A methionine sat at the end of a helix, its long, greasy side chain available to any protein that docked there. Around it lay more hydrophobic residues, some strands, a loop bearing a glutamate and the chain's C-terminal tail. This was the site chosen on the target, an aromatic-ring-hydroxylating dioxygenase from Actinomycetes.

The target sequence: MPASTSSISSARQIENLIARYSHLVDEGDFAEFGALFENAEFVSGEVSLRGGKAIEDLISSMLVVHDDGTLRTRHITTNILIEVNEDDDSAEARSYYNILQAVPGLLPLQMVAGGRYRDRFERREGTWSFARREVTIDFTGDTRYHLKTPQDA

The starting design, a 79-residue minibinder with four helices: MRLTRRERARLAMRRLKRVFSDEEISEILEAFGEIGAENGDVSFNDVLEIIADIVNEESGENFTVEEFDDVMVELMSAF

Predicted structure:
């Protein structure tokens, strides 16, 4: 647990969770990324996946890790609206995201994806965590150096 | 006009939902990750073939590898 969680507001703690998502995935720390969703649901369109181990295994199998040990991405989250219900130990957030990438010699700096997050959070025994992240993908660029999947052929 | 990959993923997911519950679909996606993690020397396409075979055997359907690929890319594009 971050040492600062007991001394900062619920809204700040939630912003830190949102920021940790981006730091962990960009750094390729898939175990800690999965742990962020230990009791949470990840949703994209009509597809959902629950639990940290499932998420860790999936992203480890499908995301490109480059020679420096990272994804060479920047997941940038902006326009963050947070609503905390302290009485119910719950919170929601809505935000925009943009994923930038550059791969020397292969991919010039560009936005490779972007869209919106719709998040729910819960507090258990004084600790905030993700309950759900729903992703709406609005923009898709060149993902060849981010996703391991075969392209349309 | 050809369908985009996202449109194909949406259609494939709707086909899956006609046969499986949301929980069963999540279990199928989890199985993909587990097989890939346990068998690091198998290709992505080989894992899709295994998953398709299991799903088709259990359901009596004939989902294609491409349908699963479209779904997996849609999910992974969100990361």
């Amino acid at each position: 647990m971050p040492a600062s969680t007991s001394s900062i507001s619920s809204a700040r703690q939630i912003e830190n969770l949102i920021a940790r998502y981006s730091h962990l995935v960009d750094e390729g720390d898939f175990a800690e990324f999965g742990a962020l969703f230990e009791n949470a649901e990840f949703v994209s369109g009509e597809v959902s996946l629950r639990g940290g181990k499932a998420i860790e295994d999936l992203i480890s199998s499908m995301l490109v890790v480059h020679d420096d040990g990272t994804l060479r991405t920047r997941h940038i989250t902006t326009n963050i609206l947070i609503e905390v219900n302290e009485d119910d130990d719950s919170a929601e957030a809505r935000s925009y995201y943009n994923i930038l990438q550059a791969v020397p010699g292969l991919l010039p700096l560009q936005m490779v994806a972007g869209g919106r997050y719709r998040d729910r959070f819960e507090r258990r025994e004084g600790t905030w965590s993700f309950a759900r992240r729903e992703v709406t993908i609005d923009f898709t660029g060149d993902t060849r150096y981010h996703l391991k999947t075969p392209q349309d052929a | 006009m050809r369908l985009t990959r996202r449109e194909r993923a949406r259609l494939a997911m709707r086909r899956l939902k006609r046969v499986f519950s949301d929980e069963e679909i999540s279990e199928i996606l989890e199985a993909f990750g587990e097989i890939g993690a346990e068998n690091g020397d198998v290709s992505f396409n080989d894992v899709l073939e295994i998953i398709a075979d299991i799903v088709n055997e259990e359901s009596g359907e004939n989902f294609t590898v491409e349908e699963f690929d479209d779904v997996m890319v849609e999910l992974m594009s969100a990361f």

Every structure and binding outcome described here was predicted by computer, and none was measured.

In the starting model, that methionine, the target's M62, met the binder's F32, F44, M72 and M76. The binder's first helix lay against target residues E46, V47 and I137, while its last residue, F79, sat among the target's F33, F42, I55, I59 and L63. A script chose the substitutions, and each mutant was built on and compared with the best design so far, the baseline.

Binding was modelled for R14K, which neither helped nor hurt. In the binder's first helix, arginine had formed a salt bridge with the target's E46, which the shorter lysine only grazed. Binder E74 meanwhile gained a hydrogen bond to target S44. The bridge was apparently dispensable or compensated for, and the baseline stayed as it was.

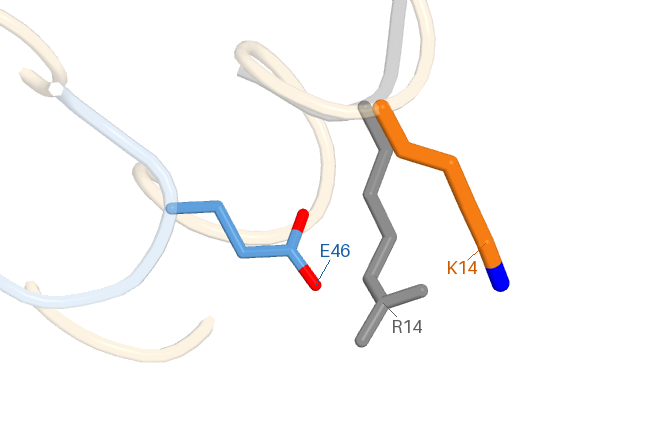
R14K beside target E46, with the old side chain in gray, the new one in orange and the target in blue. The close-ups each come from a single predicted structure, whose polar contacts are dashed; the text goes by what most predictions agree on, which may be fewer bonds.

For L75F, the predicted binding outlook was strongly positive. The fourth-helix leucine had rested against the target's F42, V47 and L58. Phenylalanine kept those partners and reached S44 and L49 too, suggesting that its broad ring better filled the space between target strands and helix. Binder I25 and L29 also settled against target V47, although M13 and R14 lost their hold on target E46. This mutant became the baseline.

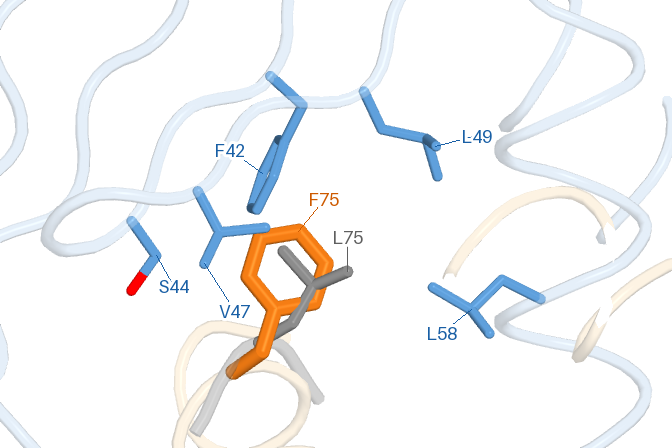
L75F among target residues F42, S44, V47, L49 and L58.

With R6K and F79Y, the binder was expected to hold the target less avidly. R6, in the first helix, had lain against target I137 and hydrogen-bonded to its backbone, whereas lysine hardly reached it. The terminal tyrosine kept most of F79's contacts, losing target I55 and adding a backbone hydrogen bond to target H146. Either the shorter reach or a hydroxyl in greasy surroundings could have been responsible, and both substitutions were dropped.

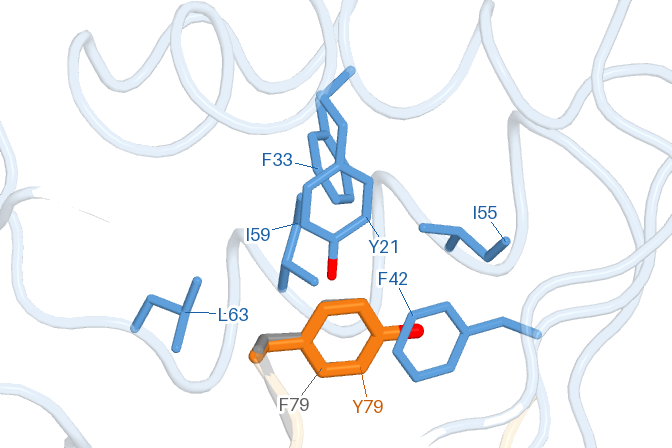
F79Y with target residues Y21, F33, F42, I55, I59 and L63.

F32M with N45F gave no change in predicted binding. The second-helix F32 had leaned on target M62, while methionine only brushed S61 and M62. In the third helix, F45 met target P150 just as asparagine had. Binder M72 gained contact with target L58, perhaps offsetting the missing ring. Neither substitution was kept.

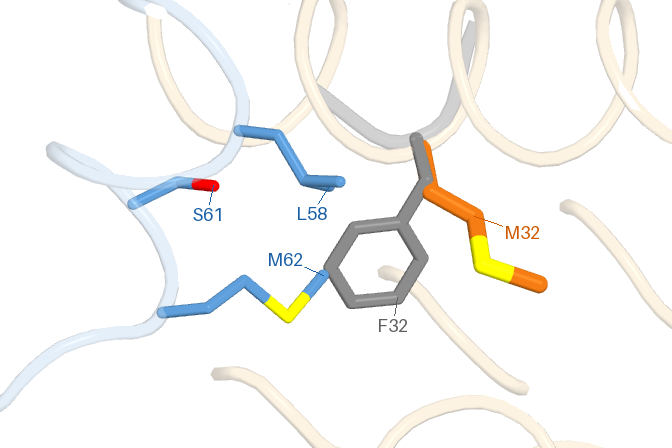
F32M near target residues L58, S61 and M62.

The mutant with V42L and M76A came out tighter than the baseline in the prediction. Binder position 42, in a loop, made no lasting target contact before or after. M76, in the fourth helix, had touched the target's L58, I59, M62, L63 and L147, and alanine retained only M62. Those losses do not explain an improvement. A smaller residue may have let its neighbors settle, since binder F32 gained target S61 and F75 gained target S48, but neither substitution was tested alone. Both went forward.

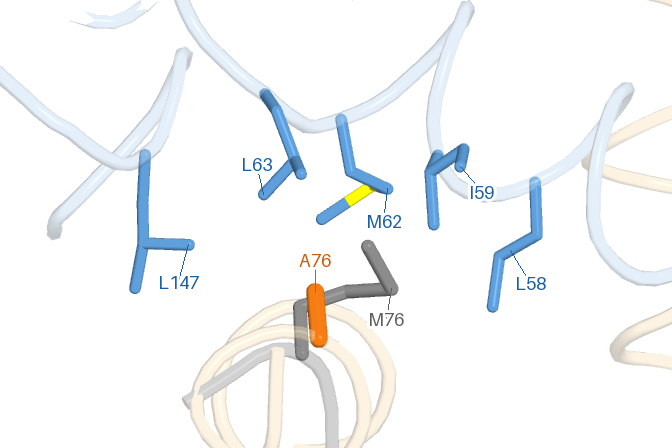
M76A with target residues L58, I59, M62, L63 and L147.

For the binder carrying F44L and V73R, the modelled association was favored over the baseline. At the start of the third helix, F44 had contacted the target's M62 and T149, and leucine added K148 and P150. In the fourth helix, V73 had scarcely reached the target, but the long arginine donated a hydrogen bond to the backbone of K148. Together they seemed to secure the target's tail, and both joined the baseline.

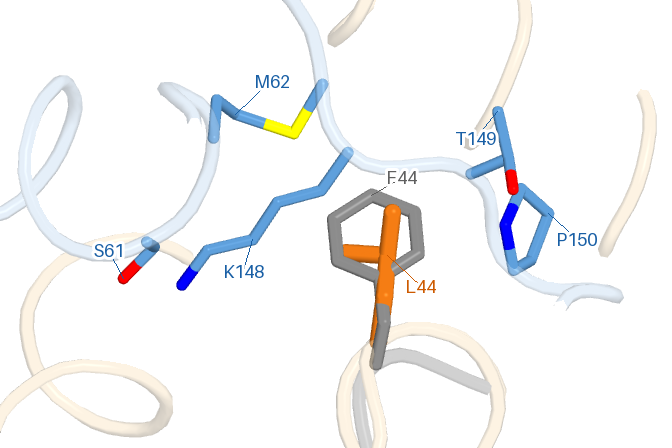
F44L with target residues S61, M62, K148, T149 and P150.

Evaluated on its own, F32N hurt predicted binding badly. The phenylalanine had covered the target's L58, S61 and M62, and asparagine made no steady contact at all. Backbone hydrogen bonds from binder G33 and A37 to target S61 vanished too. A small polar side chain probably could not hold the second helix against this largely hydrophobic surface, so F32 stayed.

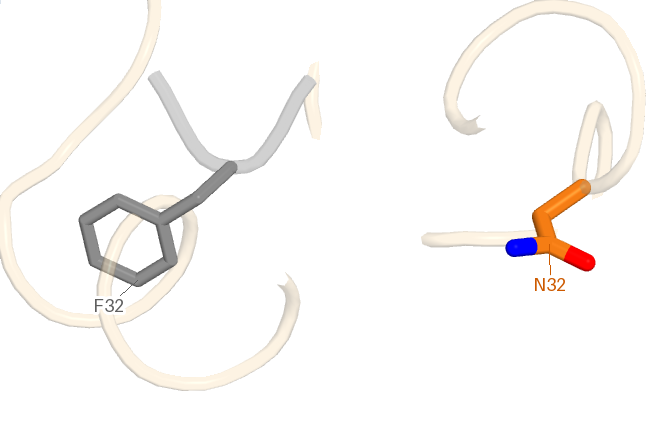
F32N, with the old binder laid onto the new pose and no target residue close enough to be drawn.

The computed outlook for D22K with L29V, both in the second helix, was positive. D22 had made no steady contact, whereas lysine reversed the charge and formed a salt bridge with target E46. Valine kept leucine's contacts with the target's V47 and L49 and, despite being smaller, added L58. Better charge pairing, a closer fit or both could account for the gain, and the pair was carried forward.

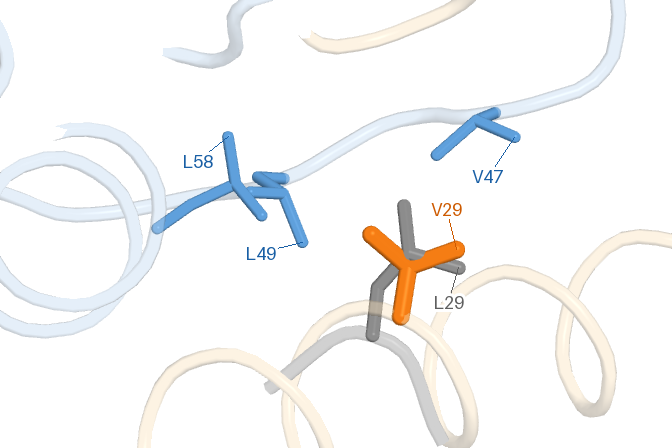
L29V against target residues V47, L49 and L58.

F79S made a worse binder in the prediction. The terminal ring had nestled among the target's F33, F42, I55, L58, I59 and L63, and serine gave up all of that packing. Its backbone still hydrogen-bonded to target H75 and now to H146 as well, but polar bonds apparently could not make up for an emptied hydrophobic pocket. The baseline kept F79.

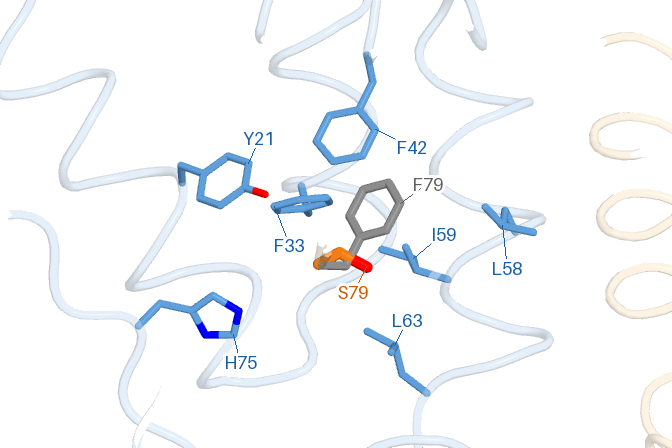
F79S with target residues Y21, F33, F42, L58, I59, L63 and H75.

The mutant with N45Y and E58L was computed to be about as tight as the baseline. Tyrosine still lay against target P150 but lost N45's backbone hydrogen bond to it, and neighboring binder L44 lost its backbone bonds to target P150 and D152. Binder position 58, further along the third helix, stayed clear of the target either way. The backbone pairing with the tail seemed cheap to lose here. Neither substitution was adopted.

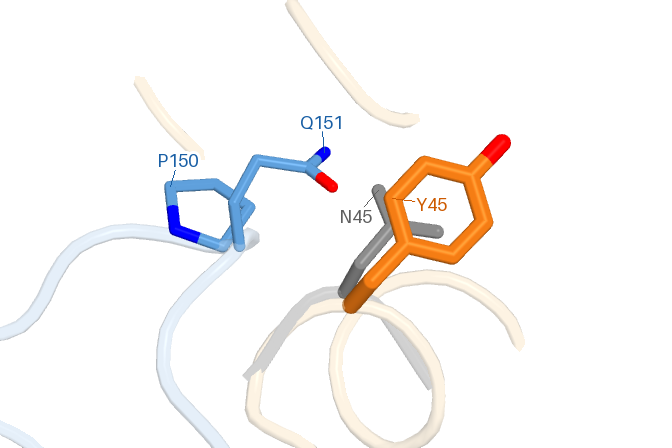
N45Y beside target residues P150 and Q151.

With R6Y and F79A, the binder was predicted to bind far less avidly. Tyrosine lost arginine's grip on target I137. Alanine kept the backbone bond to target H75 but, of the pocket's hydrophobic lining, reached only F42. The salt bridge from binder K22 to target E46 also broke. Weakening separate anchors at once may explain the size of the drop, and the mutant was discarded.

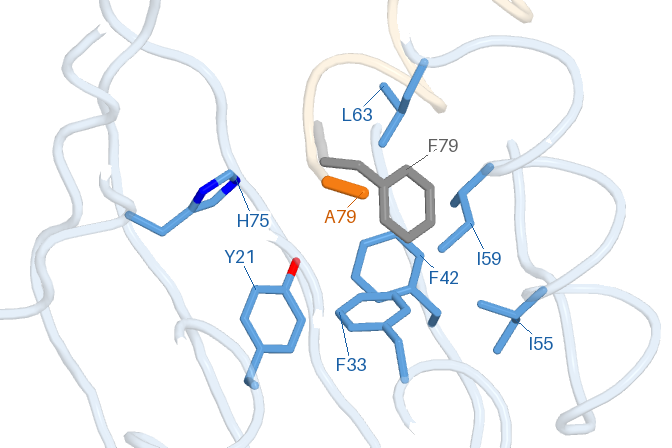
F79A with target residues Y21, F33, F42, I55, I59, L63 and H75.

M13K yielded a poorer predicted binder. The first-helix methionine had rested on target E46. Lysine might have paired with that glutamate, yet it merely skimmed target G45, and binder R6 stopped packing against target I137. Methionine's fit may have helped seat this helix in a way that a positive charge did not. M13 was retained.

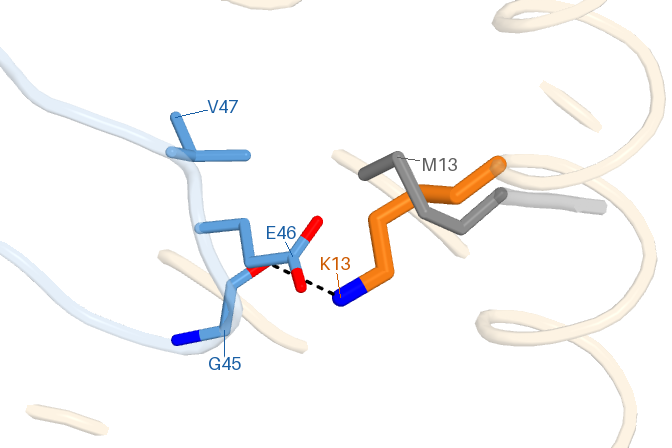
M13K near target residues G45, E46 and V47.

Binding was computed for G36A with A37V, which made little difference. In the second helix, position 36 only grazed target S61 with or without a methyl group. Valine kept A37's contact with target D57, while the backbone bonds from binder positions 33 and 37 to target S61 were lost. New packing elsewhere, including binder S26 on target S48, may have balanced this. The baseline was unchanged.

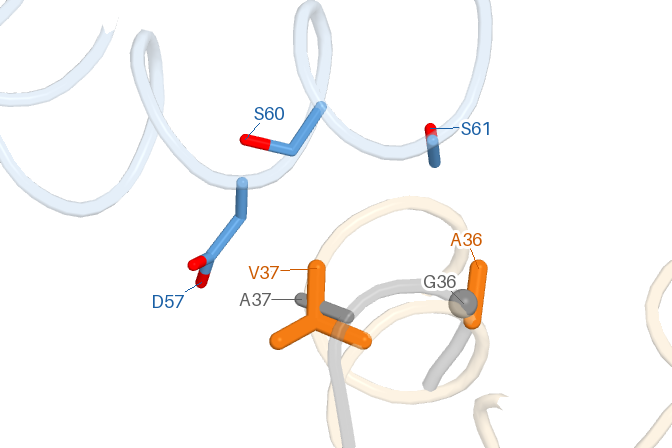
A37V and G36A beside target residues D57, S60 and S61.

For V29F, the predicted outlook was neutral. Valine had touched the target's V47, L49 and L58, but the larger ring met only V47, while binder F32 picked up target S61. Extra bulk apparently bought nothing at this second-helix position, and valine stayed.

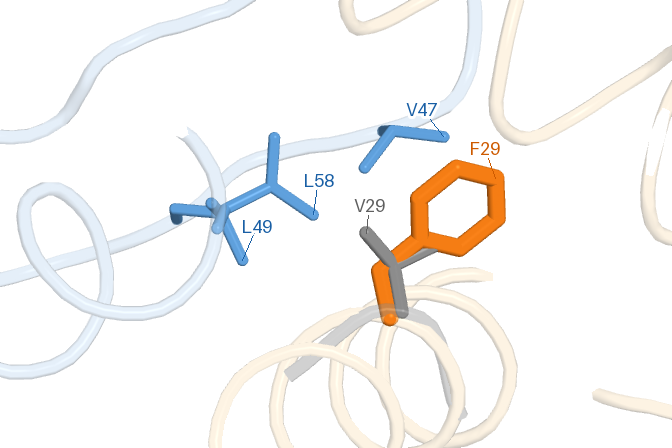
V29F with target residues V47, L49 and L58.

With E34K and N45R, the binder was expected to bind much as before. Position 34 remained on the fringe, near target D57. R45 kept contact with target P150 and formed a salt bridge with target D152, but the backbone hydrogen bonds from binder positions 44 and 45 to the tail disappeared. It looked like an even trade, and neither substitution went forward.

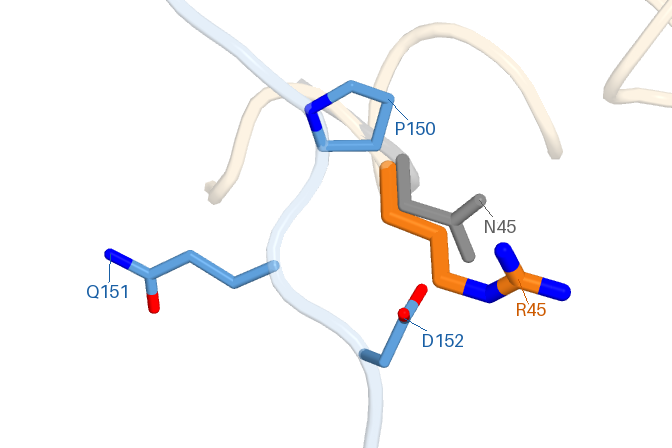
N45R beside target residues P150, Q151 and D152.

For the binder carrying L44G and D69P, the modelled association was strongly disfavored. L44 had linked the target's M62 with K148, T149 and P150, whereas glycine, lacking a side chain, hardly met the tail. P69 gained contact with target P150 and Q151, but proline lacks the backbone hydrogen that helices normally use and may have strained the fourth helix. The two effects could not be separated, and both substitutions were rejected.

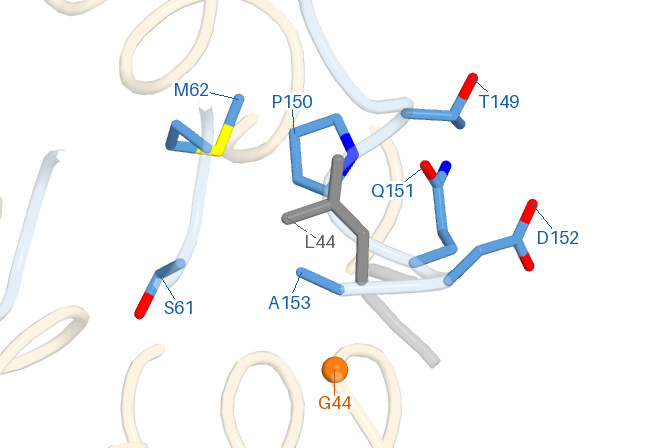
L44G with target residues S61, M62 and T149 through A153.

The mutant with R6A and M13N was predicted to be looser than the baseline. Alanine gave up the packing and hydrogen bond at target I137, and asparagine lost the contact with target E46. Nothing was gained elsewhere, so these shorter side chains probably left the first helix less well attached. The pair was set aside.

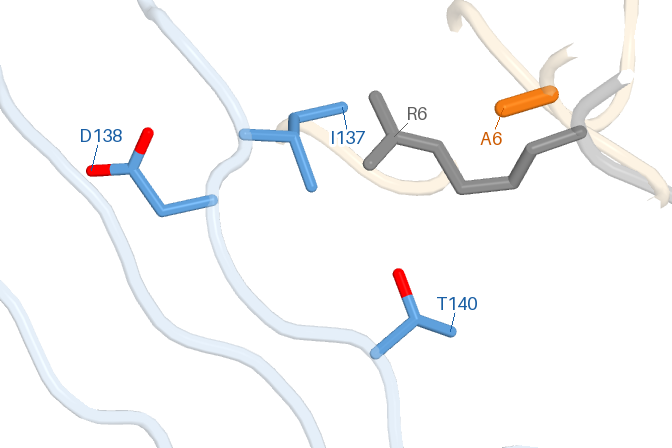
R6A near target residues I137, D138 and T140.

F32L with F79M made a weaker binder in the model. Leucine lost the ring's contacts with target L58 and M62 and only brushed S61. Methionine still reached the target's F42, L58 and I59 but missed F33, I55 and L63. Both replacements were hydrophobic, which suggested that size and shape also mattered at one or both positions. Both phenylalanines stayed.

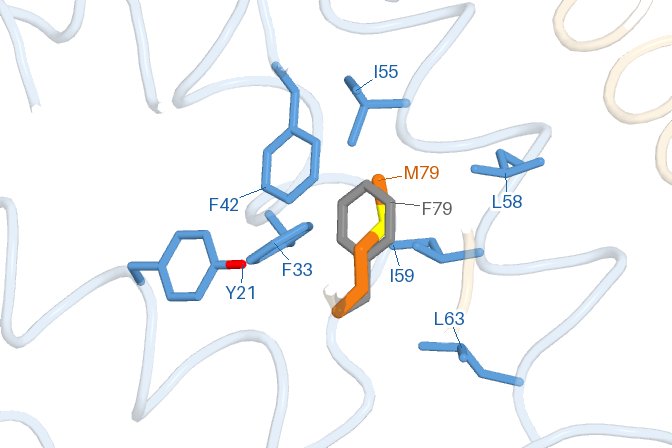
F79M with target residues Y21, F33, F42, I55, L58, I59 and L63.

Binding was modelled for A37L with L44H, and the pair hurt it. L37 kept contact with target D57 but lost the backbone bond to S61, much as valine had without an overall penalty. Histidine still met the target's M62, T149 and P150, but lost K148 and the backbone bond to P150. A polar ring may have suited this spot less than leucine, though the added bulk at position 37 could also have contributed. Neither was kept.

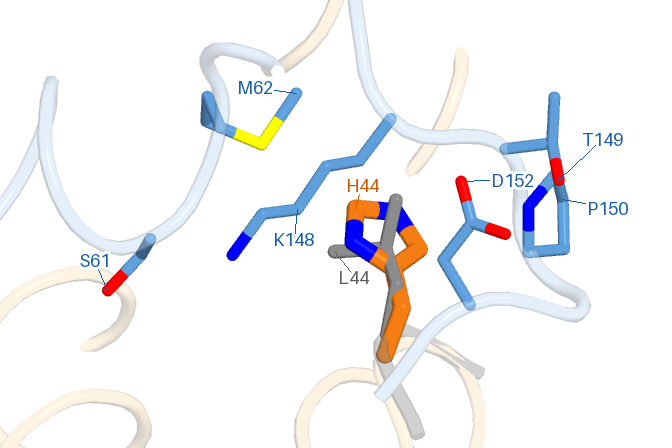
L44H with target residues S61, M62, K148, T149, P150 and D152.

The best design overall carried D22K, L29V, V42L, F44L, V73R, L75F and M76A. It was predicted to bind far better than the starting design, with a confidently modelled interface.

Its sequence: MRLTRRERARLAMRRLKRVFSKEEISEIVEAFGEIGAENGDLSLNDVLEIIADIVNEESGENFTVEEFDDVMREFASAF

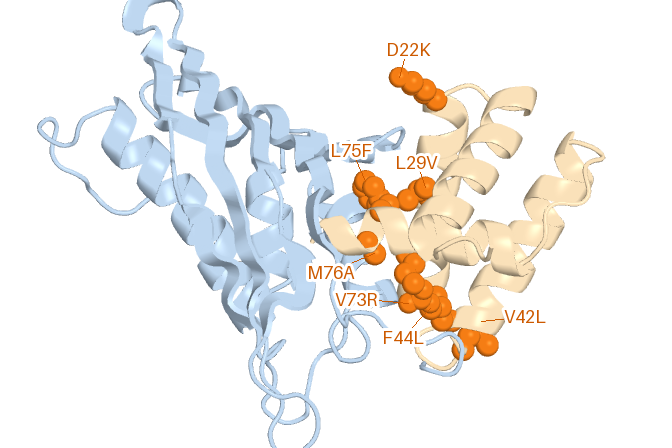
The whole final complex, with the target in pale blue, the binder in pale orange and the side chains that differ from the start as orange spheres.

Above all, the predictions favored aromatic side chains on this target's hydrophobic surface. Phenylalanine at binder position 75 spanned the target's F42, V47, L49 and L58, another at 79 filled the pocket around target F33, I59 and L63, and a third at 32 covered target L58 and M62. Each was supported by a single substitution, although methionine at 32 was tolerated alongside N45F.

Around those rings, the models favored more compact hydrophobic residues on the binder: valine at 29, alanine at 76 and leucine at 44, between target M62 and the tail. At the edges they favored long, positively charged side chains, with binder K22 pairing with target E46, and R6 and R73 reaching the target backbone at I137 and K148. All of these preferences came from paired substitutions, so their individual shares remained uncertain.

The predictions argued against small polar residues at binder positions 32 and 79 and against trading M13 for lysine. Less directly, they disfavored replacing R6, putting glycine or histidine at 44, and putting proline at 69. The substitutions tried at binder positions 14, 34, 36, 45 and 58 left predicted binding about the same, suggesting room for variation there.